Scientist: An aspartate on one helix of our target, a four helix bundle protein from Lachnospiraceae, meets four side chains of the starting nanobody.

The target sequence is: MVYPEGKRTEVKGAEPMNQELEMQAMDFAIHVAELVKYLREEGGNFPLCDRLLTAATGLGCDCRAWSREGSGRVLGRALLLTEEIDYVLEIALRAGYLNDKQSRPIREDCKRLRRQLETCAREIRE

The starting nanobody is: DVQLQESGGGLVQAGGSLRLSCAASGSTDSIYSMGWWRQAPGKEREFVARINRYGYINLADSVKGRFTISIDSAENTLALQMNRLKPEDTAVYYCFAYIEEQYWGQGTQVTVSS

Modelled complex:
Amino acid sequence: MVYPEGKRTEVKGAEPMNQELEMQAMDFAIHVAELVKYLREEGGNFPLCDRLLTAATGLGCDCRAWSREGSGRVLGRALLLTEEIDYVLEIALRAGYLNDKQSRPIREDCKRLRRQLETCAREIRE
Amino acid sequence: DVQLQESGGGLVQAGGSLRLSCAASGSTDSIYSMGWWRQAPGKEREFVARINRYGYINLADSVKGRFTISIDSAENTLALQMNRLKPEDTAVYYCFAYIEEQYWGQGTQVTVSS
Repeated sequence: MVYPEGKRTEVKGAEPMNQELEMQAMDFAIHVAELVKYLREEGGNFPLCDRLLTAATGLGCDCRAWSREGSGRVLGRALLLTEEIDYVLEIALRAGYLNDKQSRPIREDCKRLRRQLETCAREIRE
Repeated sequence: DVQLQESGGGLVQAGGSLRLSCAASGSTDSIYSMGWWRQAPGKEREFVARINRYGYINLADSVKGRFTISIDSAENTLALQMNRLKPEDTAVYYCFAYIEEQYWGQGTQVTVSS
């Protein structure tokens, strides 16, 4: 039996949940950078590549700020960035720059990050 | 649900090596990442090492160059190879796994004598 440990007793430092969020956001930004490389070089030069990469790095920076500083202000922006990223990925899919196999894993990772951020946002309001 | 069982802890002299294992069972195909945290007496739990399902690895600065994390190709088993151990590495080592929230094992004691 595995017990989750997630209730914080202090605001500062290396909360395991917050560190995992920061690491997952970096993982995600790396995958977006790899996808953008493909989209520019072999995928028809998708015109929203810069927007996609900017949003993914902004999300990563917000997750880092939350993880290291406890800055709740960035959670709202991070949540909007996950929506923007998913929207741009859907455009890439429906406009034929990506197929389902290429888009599904990265979109699922984006949704996973959004759920984590939603959890963080709920906890600071309570 | 996921169940985690650590093994491989024990007593070792400074400079020695230990290999920790973490066996995962249950809904393991949905695990995004696995890793190790440790807690020394009187200290907060601190990050040690992590590997995600894509093979991306993170190591704490304090163990870089000495510890190696891997997943057995038979899956369900995470390993932490700990080399050149120091007394400062003395702690309870916890395995964790992440799906949408963190899951923790019971821990295994590692003691390093001088």

Colleague: That is target Asp27. Every structure here is predicted, and every effect comes from comparing computed interfaces, with nothing measured.

Scientist: What does Y32V+N58W do? Binder Tyr32 hydrogen-bonds to that aspartate and lies against target Gln24 and Arg112, while Asn58 touches target Met23.

Colleague: Predicted affinity is lower, and the nanobody has no reliable placement. Valine cannot make that hydrogen bond, though the bulky tryptophan could also be responsible.

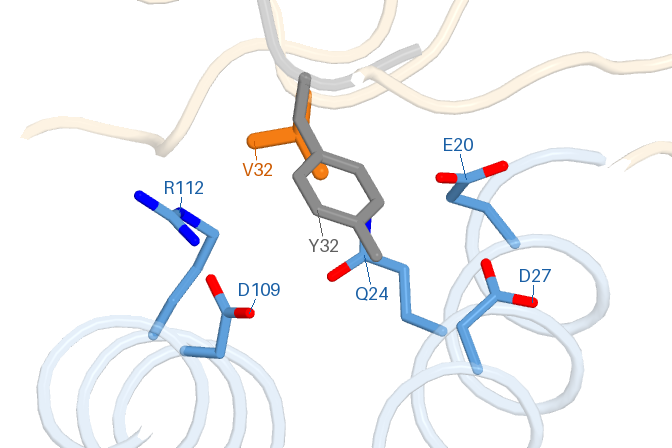
Y32V near target Gln24, Asp27 and Arg112, with the old side chain gray, the new one orange and target residues blue. Throughout, dashed lines are the polar contacts of just the one model drawn; some don't hold up in repeat predictions, and the text doesn't count them.

Scientist: And Y32F+R50L? Binder Arg50 forms salt bridges with target Glu20 and Asp27.

Colleague: The calculation disfavors it and leaves the binding geometry uncertain. Both substitutions remove polar partners of Asp27, a plausible cause.

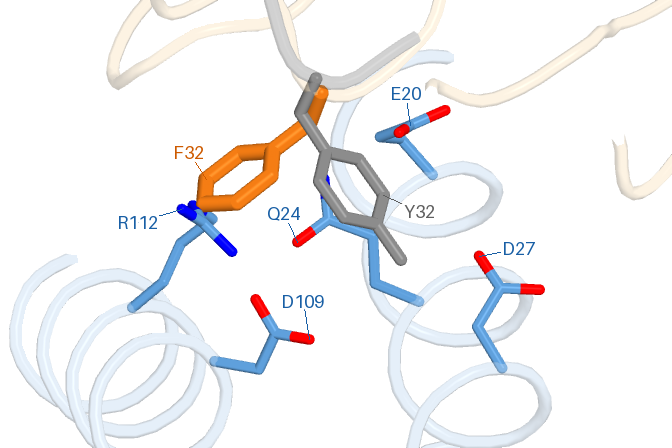
Y32F overlaid on the earlier pose, near target Gln24, Asp27 and Arg112.

Scientist: Y32G+S33T changes the same tyrosine, plus a serine that hydrogen-bonds to target Glu20.

Colleague: This is expected to be a weaker binder. Its contacts are unresolved, but glycine presumably leaves a gap where the ring sat.

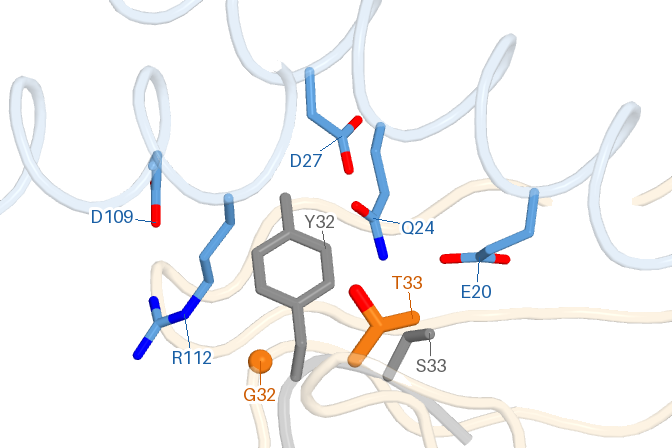
Y32G+S33T beside target Glu20, Gln24 and Asp27.

Scientist: What about N58T alone, beside target Met23?

Colleague: It is predicted to be neutral, with no dependable pose to explain why. The starting nanobody remains the best design so far.

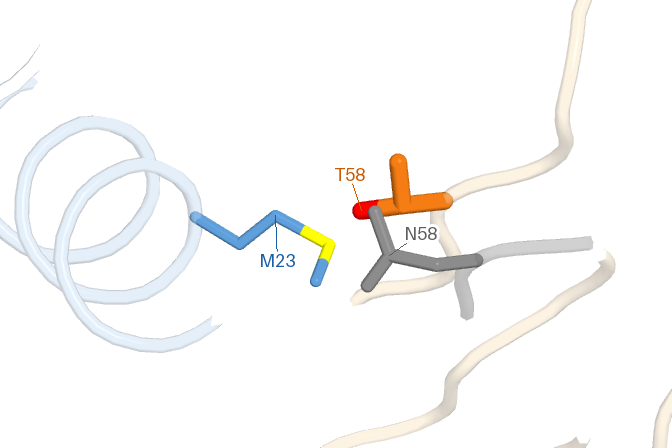
N58T beside target Met23.

Scientist: And Y56N+Q102N? Tyr56 covers target Asp27, Ile30 and His31, and Gln102 hydrogen-bonds to the target backbone at Pro16 and Met17.

Colleague: Predicted affinity is about the same, so neither is kept. The nanobody shifts, Asn56 only grazes the target, and Asn102 has no lasting contact. The contacts don't explain why this costs so little.

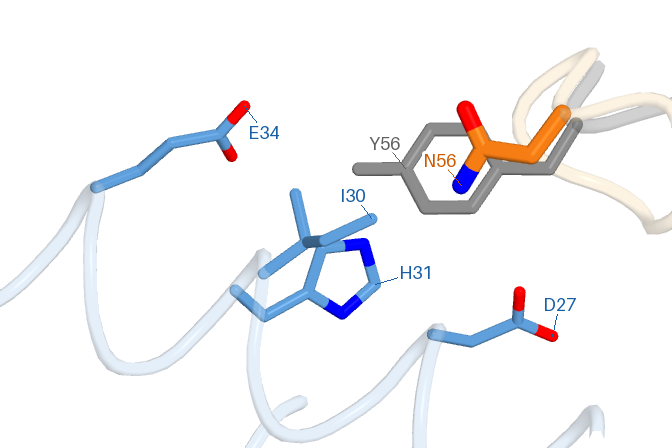
Y56N near target Asp27, Ile30 and His31.

Scientist: How about Y98R+E100I in CDR3? Tyr98 rests on target Glu20, Gln24 and Gln116, and Glu100 pairs with target Arg115.

Colleague: The pair is predicted to be deleterious. No clear pose emerges, but losing a ring and a salt bridge could both contribute.

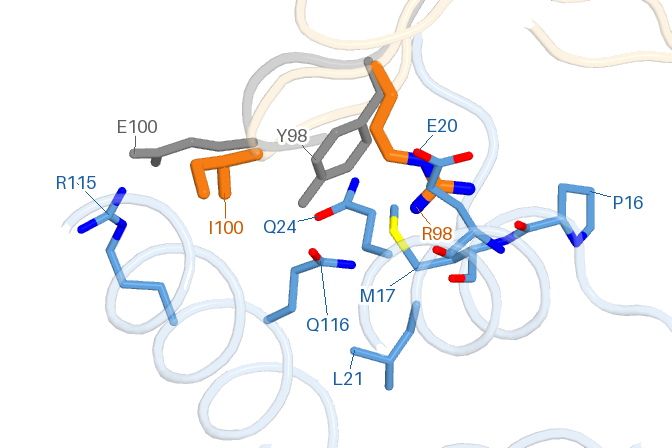
Y98R+E100I overlaid on the earlier pose, near target Glu20, Arg115 and Gln116.

Scientist: N58T+Q102F revisits the asparagine on target Met23 and the glutamine on target Pro16 and Met17.

Colleague: It is expected to be a far stronger binder and becomes the best design so far. Thr58 still touches Met23, while Phe102 lies across target Pro16, Met17 and Glu20. Framework Trp37 and Arg45 gain contacts with target Glu15 and Pro16, respectively. Since N58T alone is neutral, the phenylalanine probably drives the gain, its ring suiting the nonpolar proline and methionine.

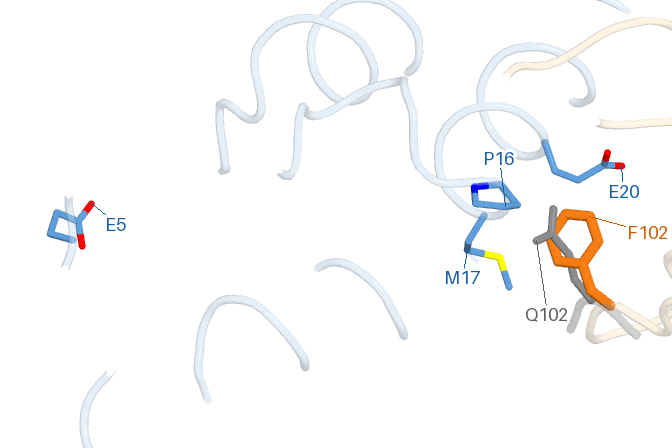
Q102F beside target Pro16, Met17 and Glu20.

Scientist: From there, what does N52M do? Asn52 in CDR2 hydrogen-bonds to target Asp27.

Colleague: Predicted affinity is much lower, and the placement becomes unreliable. Methionine is longer and cannot donate that bond, so the aspartate seems to need a compact polar partner here.

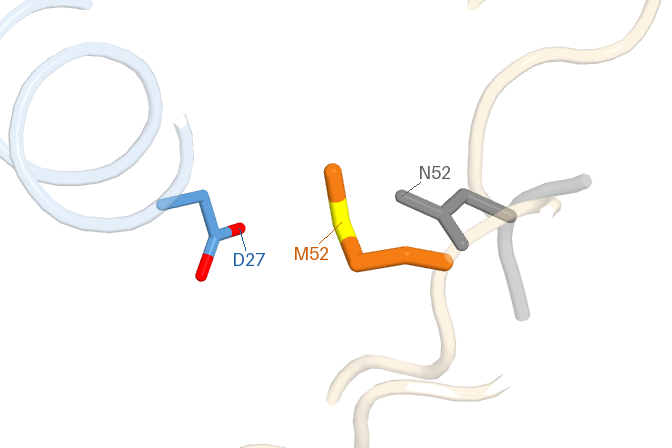
N52M beside target Asp27.

Scientist: And I99K+F102R? Ile99 now hydrogen-bonds through its backbone to target Arg112, and Phe102 covers the proline and methionine patch.

Colleague: This design is disfavored by the calculation. The pose shifts, Lys99 scarcely reaches Arg112, and Arg102 keeps only target Met17. Lost ring packing or repulsion between lysine and Arg112 could explain it.

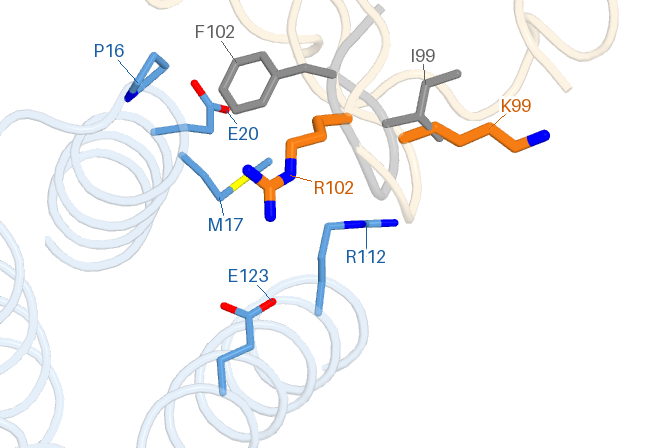
I99K+F102R near target Pro16, Met17, Glu20 and Arg112.

Scientist: R50S+Y56L replaces the arginine bridging target Glu20 and Asp27, and the tyrosine now hydrogen-bonded to target Glu34.

Colleague: That is predicted to be severely damaging, with no trustworthy pose. Neither new side chain is likely to replace those bonds to the acidic helix.

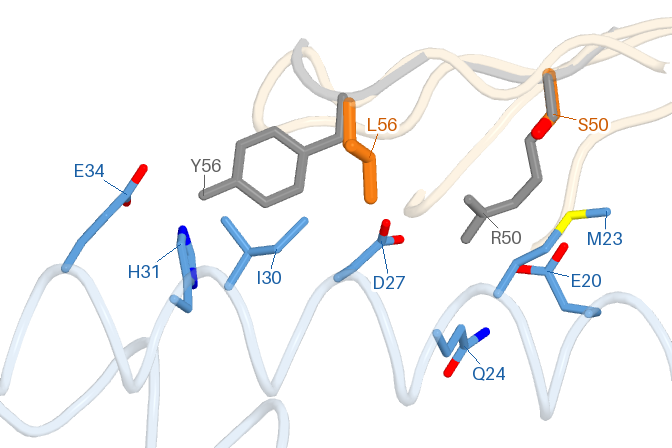
R50S+Y56L overlaid on the earlier pose, near target Glu20, Asp27 and Glu34.

Scientist: What about Y32N+R50K, where both original residues bond to target Asp27?

Colleague: A much weaker binder is expected, and its position is uncertain. Keeping polarity and charge is apparently insufficient. The tyrosine's ring, the arginine's broad charged tip, or both may matter.

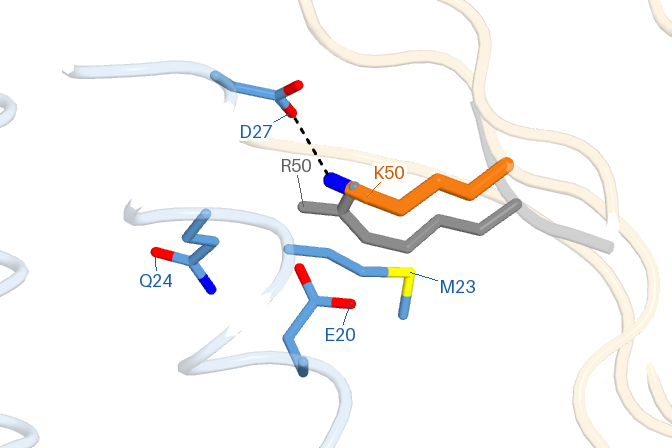
R50K near target Glu20, Met23 and Asp27.

Scientist: And Y54I+Y98E? Tyr54 touches target His31 and hydrogen-bonds to Asp109, while Tyr98 now sits against target Met17, Glu20 and Gln116.

Colleague: The calculation strongly disfavors it and settles on no firm arrangement. Glutamate may repel Glu20, and isoleucine cannot bond to Asp109.

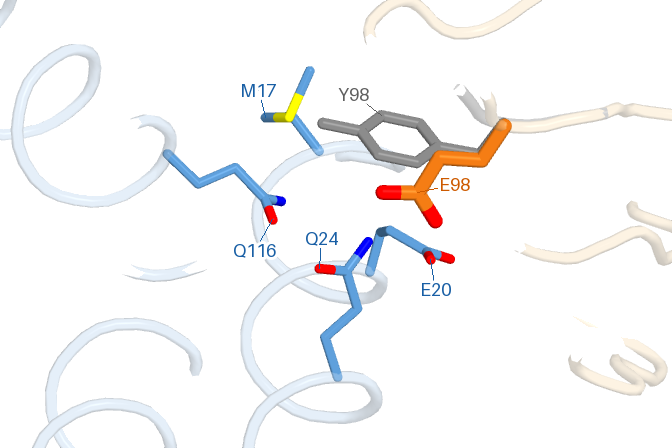
Y98E overlaid on the earlier pose, near target Met17, Glu20 and Gln116.

Scientist: Y98F removes only the hydroxyl from that same ring.

Colleague: It is predicted to be beneficial and is carried forward. Phe98 keeps target Met17, Glu20 and Gln116 as neighbors, so the contacts offer no direct explanation. Perhaps the hydroxyl, without a steady partner in the preceding best design, is costly to bury.

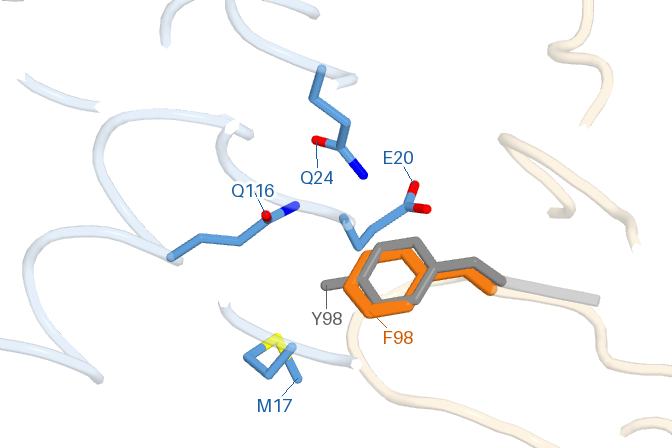
Y98F among target Met17, Glu20 and Gln116.

Scientist: What of S33A+E100D? Ser33 bonds to target Glu20, and Glu100 now pairs with target Arg112 and Arg115.

Colleague: The pair is predicted to be tolerated, without gain, and is not kept. Ala33 just brushes Glu20, Asp100 retains only the Arg115 bridge, and Thr58 leaves target Met23. The serine's hydrogen bond looks dispensable.

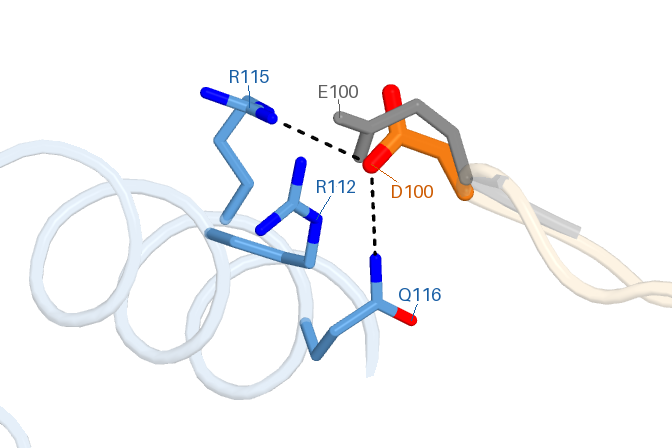
E100D near target Arg112, Arg115 and Gln116.

Scientist: And E100D alone, facing those two arginines?

Colleague: Predicted affinity is essentially unchanged, so Glu100 stays. Aspartate makes both salt bridges, suggesting that either acid has enough reach.

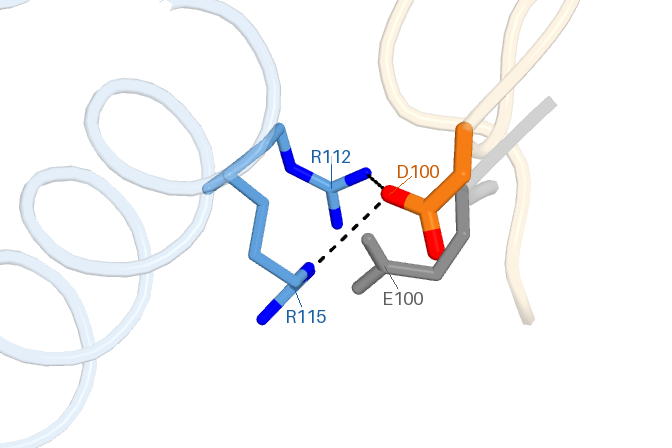
E100D beside target Arg112 and Arg115.

Scientist: R53K+T58N restores the asparagine by target Met23 and changes an arginine that pairs with target Asp109, close to target Arg112.

Colleague: The calculation favors it, making it the best design so far. Both positions keep their contacts, and framework Phe47 gains one with target Gln19. Lysine might sit more comfortably near Arg112, but the like charges remain close, and neither substitution can take sole credit.

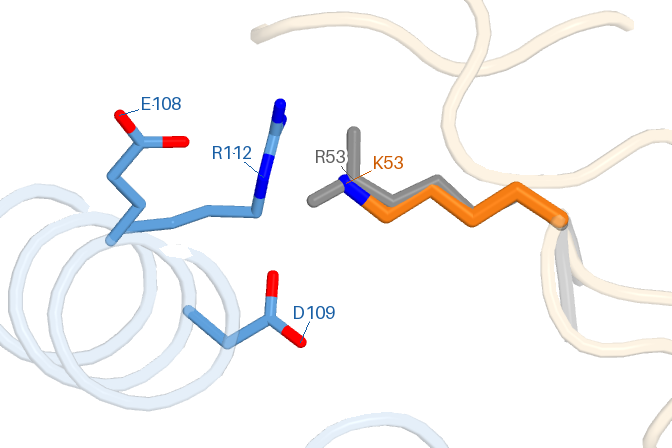
R53K near target Asp109 and Arg112.

Scientist: How does Y54L+Y56R fare? These tyrosines hydrogen-bond to target Asp109 and Glu34, respectively.

Colleague: Predicted affinity is lower. Leu54 loses steady contact, while Arg56 lies against target Asp27 and Ile30 without bonding to Glu34. Either loss could account for it.

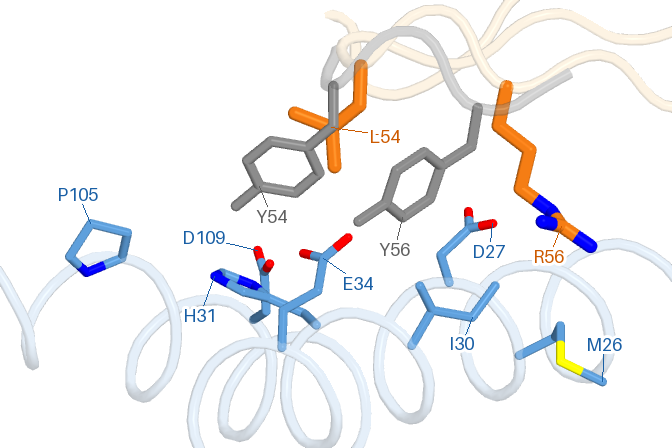
Y54L+Y56R near target Ile30, His31, Glu34 and Asp109.

Scientist: And F102N, replacing the ring on target Pro16, Met17 and Glu20?

Colleague: It is predicted to be highly deleterious. Asn102 hardly reaches those residues, binder Arg45 leaves Pro16, and Lys53 loses its bridge to target Asp109. The ring probably helps seat the whole nanobody.

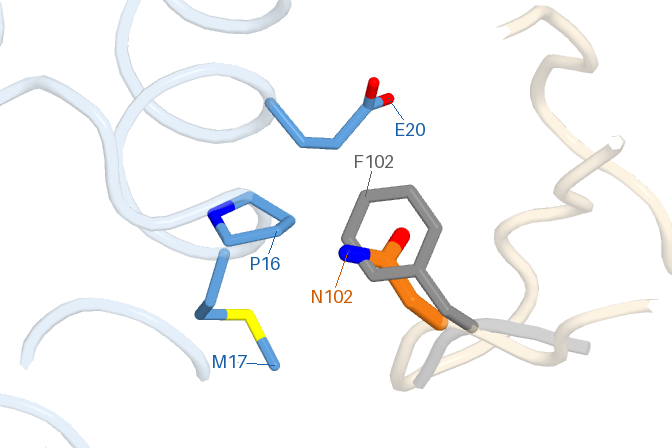
F102N beside target Pro16, Met17 and Glu20.

Scientist: Which design is best overall?

Colleague: The one carrying R53K+Y98F+Q102F. It has a confidently modelled interface and is expected to be a far stronger binder than the start.

Its sequence is: DVQLQESGGGLVQAGGSLRLSCAASGSTDSIYSMGWWRQAPGKEREFVARINKYGYINLADSVKGRFTISIDSAENTLALQMNRLKPEDTAVYYCFAFIEEFYWGQGTQVTVSS

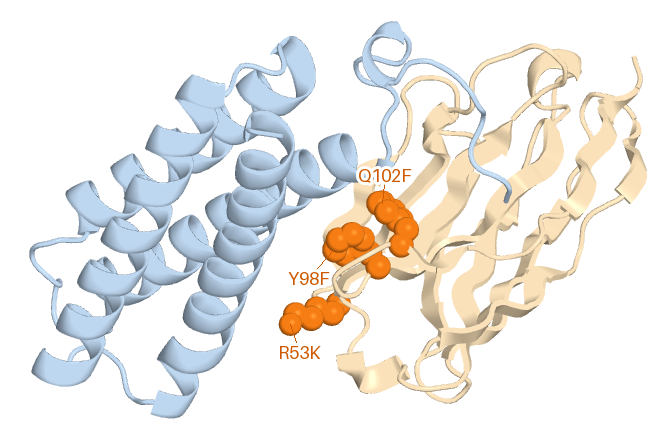
The final complex, with the target pale blue, the binder pale orange and the side chains of R53K+Y98F+Q102F as orange spheres.

Scientist: So what does this target want from a binder?

Colleague: The predictions favor phenylalanine at binder positions 102 and 98, around target Met17, with the clearest support at 102. Along the acidic helix, they favor keeping binder Tyr32, Arg50 and Asn52 around target Asp27, plus Tyr54 and Tyr56 nearby. Of those, only Asn52 is tested alone, and one early design tolerates losing Tyr56.

The favored design also matches charges, with Lys53 facing target Asp109 and an acid of either length at 100 facing target Arg112 and Arg115. Binder positions 33 and 58 appear to allow some small alternatives. The predictions argue against trading the CDR3 rings for polar or charged side chains, and against stripping Asp27 of its hydrogen-bond donors.